Interviewer: The target is a bacterial DUF4186 domain-containing protein: MNALDPLFSRLSRSPFRTRFRLGAKERQYCWDKGAQVIDQHAAEFIAKRLAPAFPRNDGKQTPMRGHPVFIAQHATATCCRGCLAKWHNIPQGEPLSEEQQQYVVAVIHHWLVIQMNQP

The starting minibinder is: DPELERQIKAVTKEAKAAVKNGASAETVKRLLRRLERLGARSPKLRSIVEREVSLIAAMLNARDRQ

Structure prediction before any mutation:
């Protein structure tokens, strides 16, 4: 039993969250770059765009397309501070701690592995 | 430790090539276990390696369900 199983069970019941998928180009990108590079990109995006107590343009700061991490963020509700509060019990109003940032990266990684596990 | 990092990179490349070239699941899993053992030698590298192993294993599973 993975500690993230309850979260992912809940996400699987969301019509909005379940529409996000990796396409062939994004899958190839993940394969080519490997987990180390992808997770480093995720850590950088989270630290810069999500971690501040009051991110600039919160609710709009995560692109809807492009990097596989952006798609993963929308699929896992790690795309904005409101989503973090609702889905991950991480309250708004304080900067994300290092542990909270590592948690968000782990959630993103888990979703990407699930997607890469698809035919 | 630069030597450990080089070994991890080399085994990672070998495991990815094995998946791509159609090597047996057993062969790929042996490489992944070796990769895990290398990562276990360094607390700094362990989580990085575990995540890489998860990605390669996912690709192996996707290949074998095709």
């Amino acid at each position: 039993m993975n500690a993230l199983d309850p979260l992912f069970s809940r996400l699987s019941r969301s019509p909005f969250r379940t529409r996000f998928r990796l396409g062939a180009k994004e899958r190839q990108y993940c394969w080519d770059k490997g987990a180390q590079v992808i997770d480093q990109h995720a850590a950088e995006f989270i630290a810069k765009r999500l971690a501040p107590a009051f991110p600039r343009n919160d609710g709009k700061q995560t692109p809807m397309r492009g990097h596989p991490v952006f798609i993963a963020q929308h699929a896992t509700a790690t795309c904005c501070r409101g989503c973090l509060a609702k889905w991950h019990n991480i309250p708004q109003g304080e900067p994300l701690s290092e542990e909270q940032q590592q948690y968000v990266v782990a959630v993103i990684h888990h979703w990407l592995v699930i997607q890469m596990n698809q035919p | 430790d630069p030597e450990l990092e080089r070994q991890i990179k080399a085994v990672t490349k070998e495991a990815k090539a094995a998946v791509k070239n159609g090597a047996s699941a057993e062969t790929v899993k042996r490489l992944l276990r070796r990769l895990e053992r290398l990562g276990a030698r360094s607390p700094k590298l362990r989580s990085i390696v575990e995540r890489e192993v998860s990605l390669i294993a996912a690709m192996l599973n996707a290949r074998d369900r095709q």

Designer: All structures and effects on binding here are computed predictions, not measurements.

Interviewer: What does A58L do to the binder?

Designer: It underperforms the starting design by a wide margin in silico. A58, on the binder's third helix, rests against the target's M116 and N117, and with leucine there is no reliably predicted complex. The space probably suits a methyl group but not a larger, branched side chain.

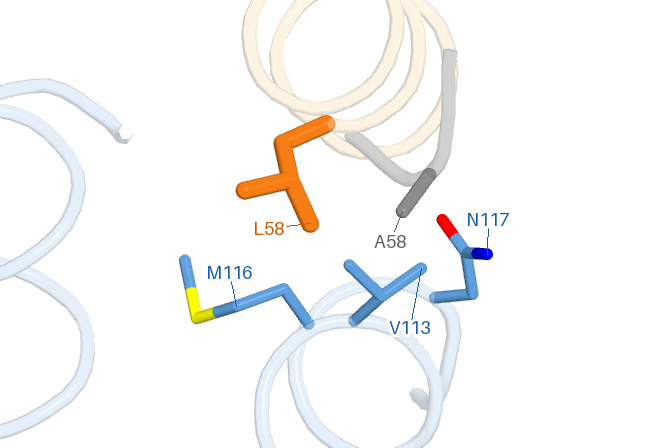
A58L near target residues V113, M116 and N117, with the old side chain gray, the new one orange and the target's residues blue. Throughout, dashed lines are the polar contacts of just the one model drawn; the description keeps to bonds found in a majority of the models.

Interviewer: How about K16H+R51Y?

Designer: This mutant also falls far short in silico. K16, on the first helix, lies against the target's W31 and hydrogen-bonds to its backbone, while R51 forms a salt bridge with target D39 and touches H109. The mutant cannot be placed with confidence. Losing those long, positive side chains may be the cause, but their effects cannot be separated.

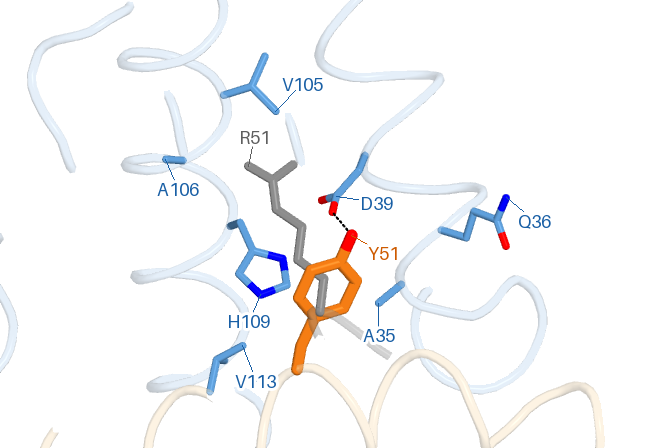
R51Y, with target residues including D39 and H109.

Interviewer: And L55F?

Designer: It greatly outperforms the starting design in silico and becomes the baseline. Leucine, on the third helix, touches the target's G34, A35 and M116. Phenylalanine keeps these and adds C30, I38, H109, L112 and V113. Its flat ring seems to fill a largely hydrophobic pocket between target helices that leucine only partly occupies.

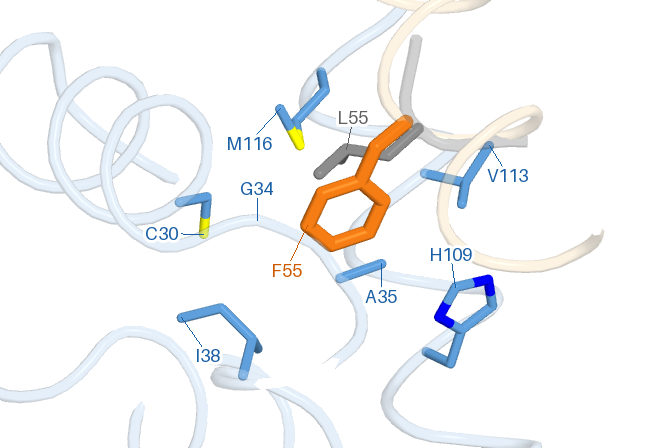
L55F among target residues C30, G34, A35, I38, H109, V113 and M116.

Interviewer: What happens with I56V?

Designer: The mutant underperforms the baseline in silico, so isoleucine stays. Next door to F55, either side chain only grazes the target's W31, and the contacts do not explain the drop.

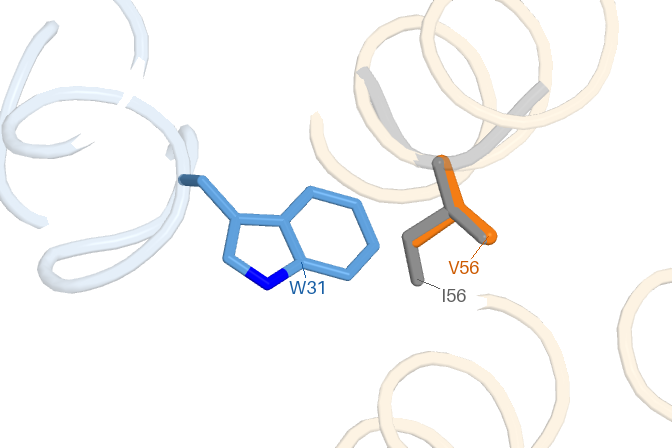
I56V beside target residue W31.

Interviewer: What about A25P+M59L?

Designer: In silico it does far worse than the baseline. A25, on the second helix, has no lasting contact with the target, whereas M59, on the third, leans on target W31 and M116. The mutant has no dependable binding arrangement. Proline might disturb its helix, or leucine might fit poorly, and either could be responsible.

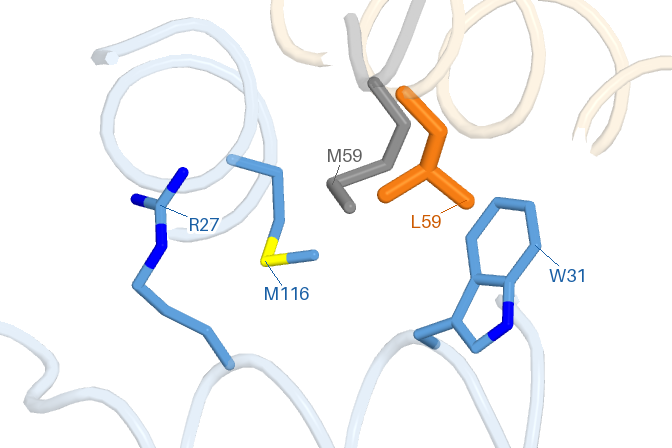
M59L with target residues R27, W31 and M116.

Interviewer: How does I48W+I56V fare?

Designer: It underperforms heavily in silico. Tryptophan at 48, on the third helix, meets the target's Q36 as isoleucine does, and position 56 still brushes W31, but the binder's E52 loses contact with target G34. I56V alone costs less, so the bulky tryptophan probably adds to the harm, perhaps by nudging the helix.

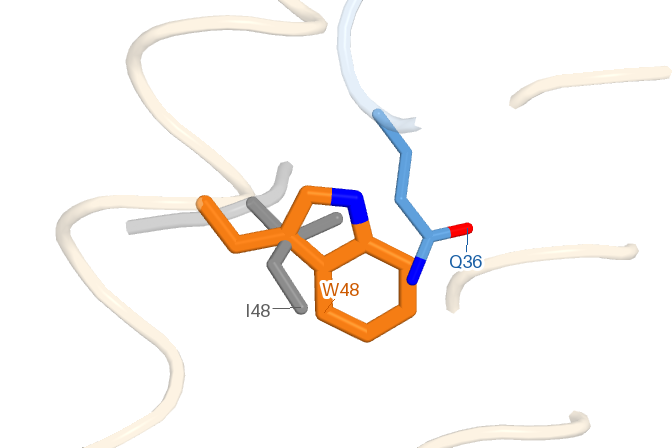
I48W next to target residue Q36.

Interviewer: And A57E+M59A?

Designer: This pair outperforms the baseline in silico, and both mutations join L55F. Position 57 has no consistent target contact before or after. Alanine at 59 still touches the target's W31 but gives up M116, as does the binder's F55. Fewer contacts do not readily explain a gain. Less bulk at 59 may ease the fit, though neither mutation can take the credit alone.

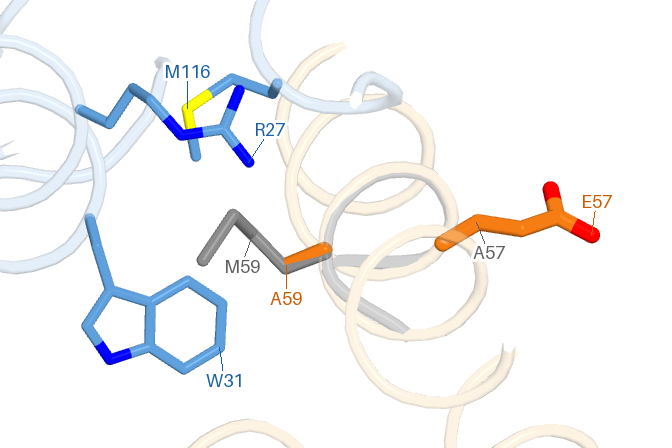
A57E+M59A with target residues R27, W31 and M116.

Interviewer: What does K16I do?

Designer: It lands far below the new baseline in silico. Isoleucine cannot make lysine's hydrogen bond to the target's W31 backbone and only skims W31 and G34. The binder's V19, I48 and E52 lose contact with target W31, Q36 and G34, respectively, although F55 regains M116 and A62 reaches W31. Lysine may help keep the binder aligned.

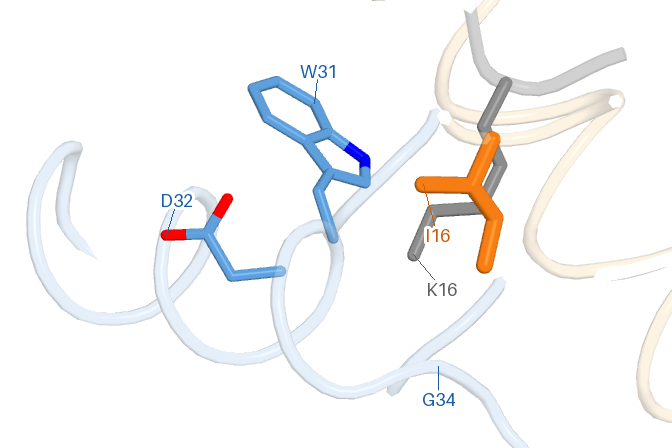
K16I near target residues W31, D32 and G34.

Interviewer: How about K13Q?

Designer: The mutant is about level with the baseline in silico and is not carried forward. Neither residue at this first-helix position steadily engages the target, which probably explains why the charge matters little.

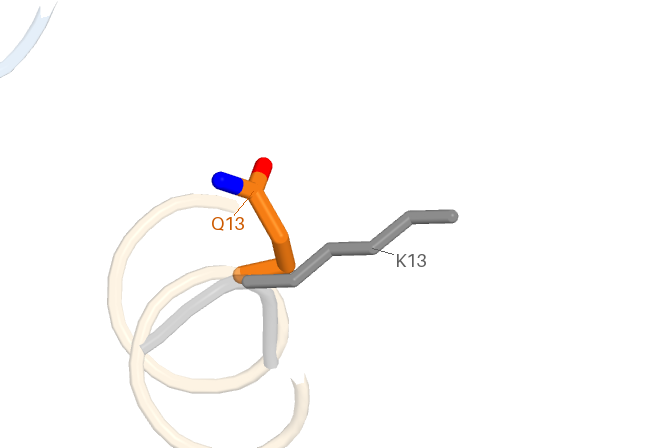
K13Q, with no target residue close enough to be drawn.

Interviewer: What comes of F55W?

Designer: It underperforms sharply in silico. Phenylalanine nestles among the target's C30, G34, A35, I38, H109, L112 and V113, but tryptophan yields no convincing complex. The pocket appears to have a size limit, with leucine underfilling it and tryptophan's double ring too large.

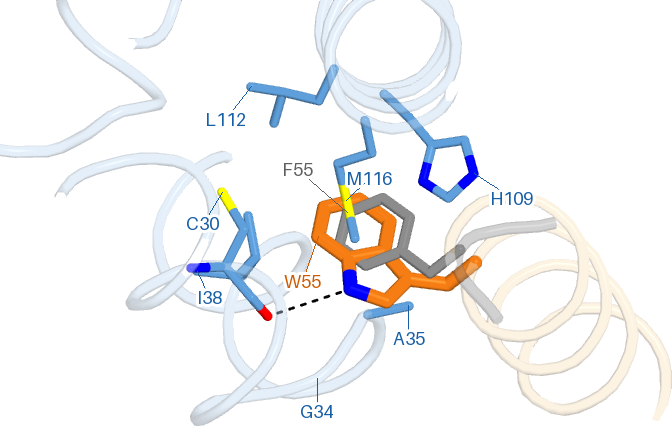
F55W among target residues C30, G34, A35, I38, H109, L112 and M116.

Interviewer: And K16F?

Designer: The baseline far outperforms it in silico. The ring lies against the target's W31 and G34 but offers no hydrogen bond. The binder's F55 regains target M116, while V19 loses W31 and A62 loses N117. Together with K16I, this suggests that hydrophobic contact cannot replace lysine's bond to the backbone.

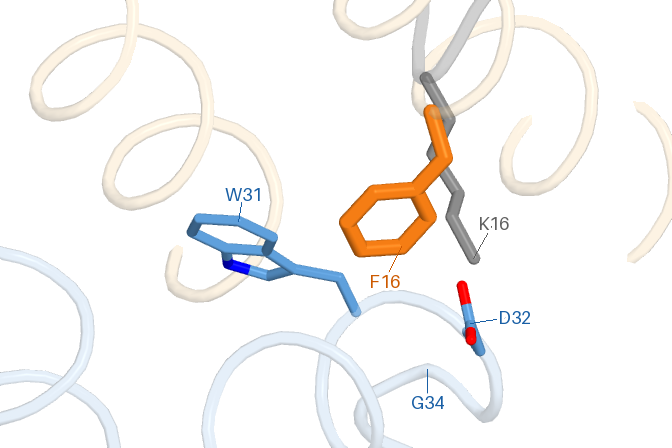
K16F beside target residues W31, D32 and G34.

Interviewer: Where does E52V+F55M stand?

Designer: Far behind the baseline in silico. E52, on the third helix, sits against the target's G34 and A35 and hydrogen-bonds to the backbone of A35 and Q36. Valine's side chain cannot form those bonds, and methionine lacks the ring that occupies the pocket. The mutant's placement is uncertain, and either loss could be to blame.

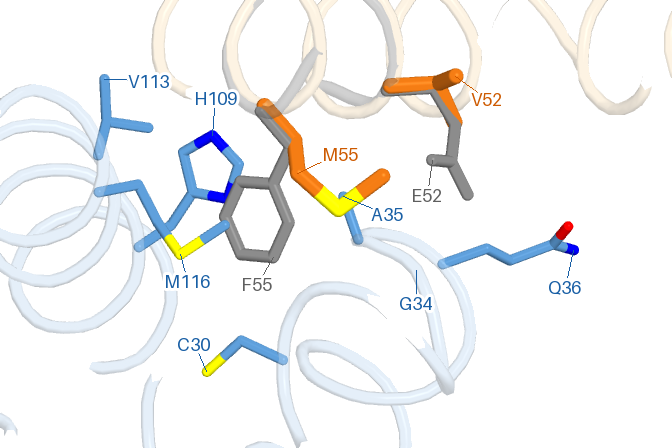
E52V+F55M laid onto the earlier design's pose, with target residues including G34, A35, Q36 and H109.

Interviewer: What about Q66Y?

Designer: It underperforms in silico. At the binder's C-terminal tip, glutamine scarcely reaches the target's P119. Tyrosine settles against that proline, but the binder's R65 loses its own contact with it. The ring may simply displace a more useful neighbor.

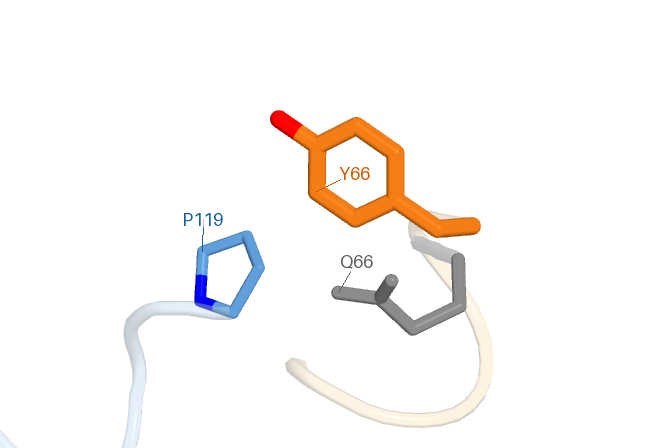
Q66Y next to target residue P119.

Interviewer: How does E26A compare?

Designer: It roughly matches the baseline in silico, and E26 stays. Neither glutamate nor alanine at this second-helix position keeps up any contact with the target, so the interface presumably notices little.

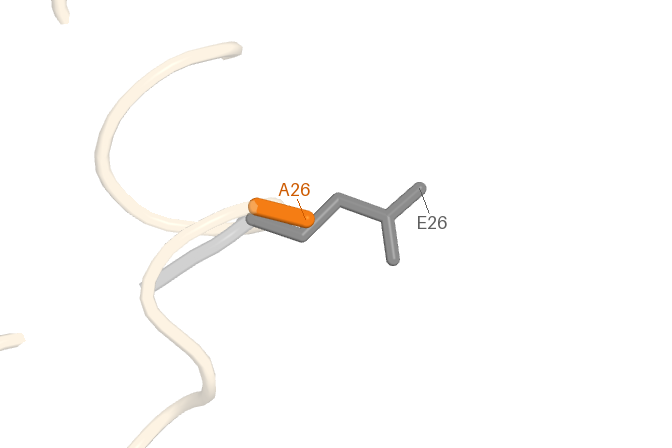
E26A, with no target residue near enough to show.

Interviewer: And A59G?

Designer: In silico it outperforms the baseline and takes its place. Alanine presses on the target's W31, while glycine only brushes W31 and M116. Elsewhere, the binder's K16 gains a hydrogen bond to the target's D32 backbone, S54 gains one to H109, and F55 recovers M116. Glycine usually costs helix stability, but removing the methyl group may let this helix sit closer.

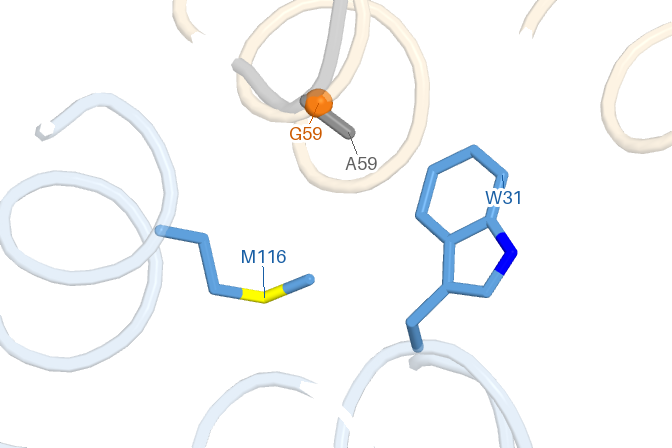
A59G with target residues W31 and M116.

Interviewer: What happens with G59S?

Designer: It underperforms the glycine baseline in silico. Serine restores firmer contact with the target's W31, yet the hydrogen bonds from binder K16 to target D32 and from S54 to H109 disappear. Like alanine, it seems to act as a spacer holding the helix away.

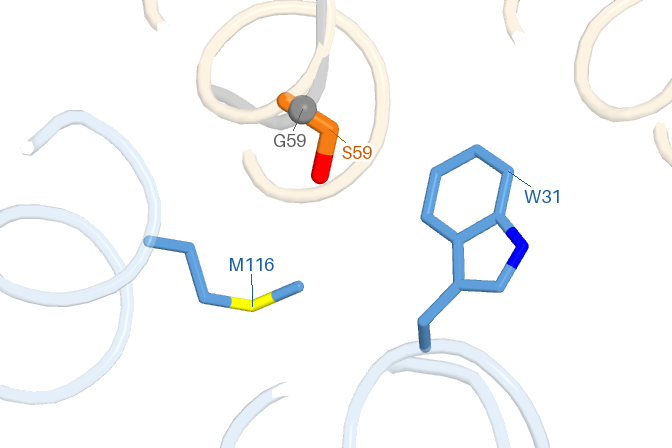
G59S beside target residues W31 and M116.

Interviewer: How about E52R?

Designer: The mutant underperforms by a large margin in silico. Glutamate bonds to the backbone of the target's A35 and Q36 at the start of a helix, where exposed amide groups favor a negative acceptor. Arginine is a longer, positive donor, which likely explains why no trustworthy complex emerges.

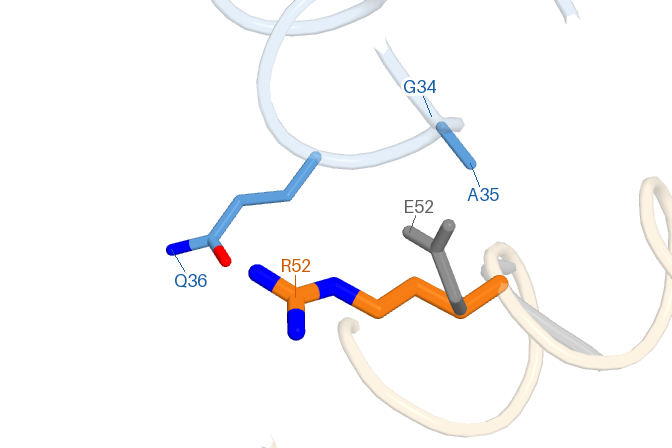
E52R laid onto the earlier design's pose, with target residues G34, A35 and Q36.

Interviewer: Which design is best overall?

Designer: The one carrying L55F+A57E+M59G, which far outperforms the start in silico and has a confidently predicted interface. Its sequence is: DPELERQIKAVTKEAKAAVKNGASAETVKRLLRRLERLGARSPKLRSIVEREVSFIEAGLNARDRQ

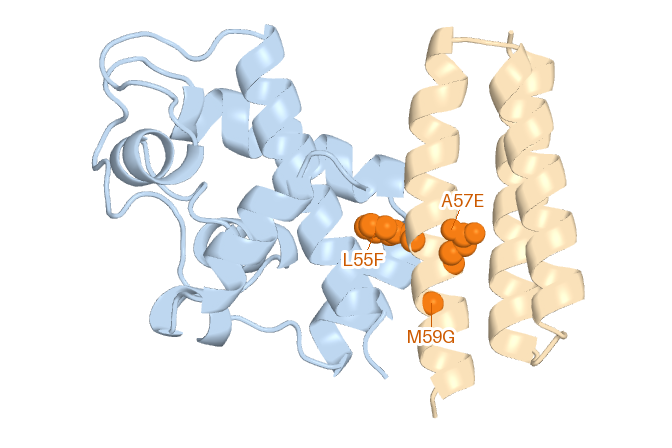
The whole final complex, with the target pale blue, the binder pale orange and side chains that differ from the start as orange spheres.

Interviewer: What does this target want from a binder?

Designer: The predictions favor a closely seated helix with phenylalanine at 55, filling the pocket around target C30, I38 and L112, and small residues nearby: alanine at 58 and glycine at 59. They also favor polar partners for the target's backbone, with glutamate at 52 for A35 and Q36, and lysine at 16 for W31 and D32.

The modelled interface also keeps binder R51 paired with target D39, S54 bonded to H109, I48 against Q36, V19 against W31, and N61 and R65 bonded to N117, though no mutant isolates their roles. The predictions disfavor added bulk at 58 or 59, tryptophan at 55, hydrophobic replacements at 16 and charge reversal at 52. A side chain that gains a contact of its own can still cost the binder more elsewhere.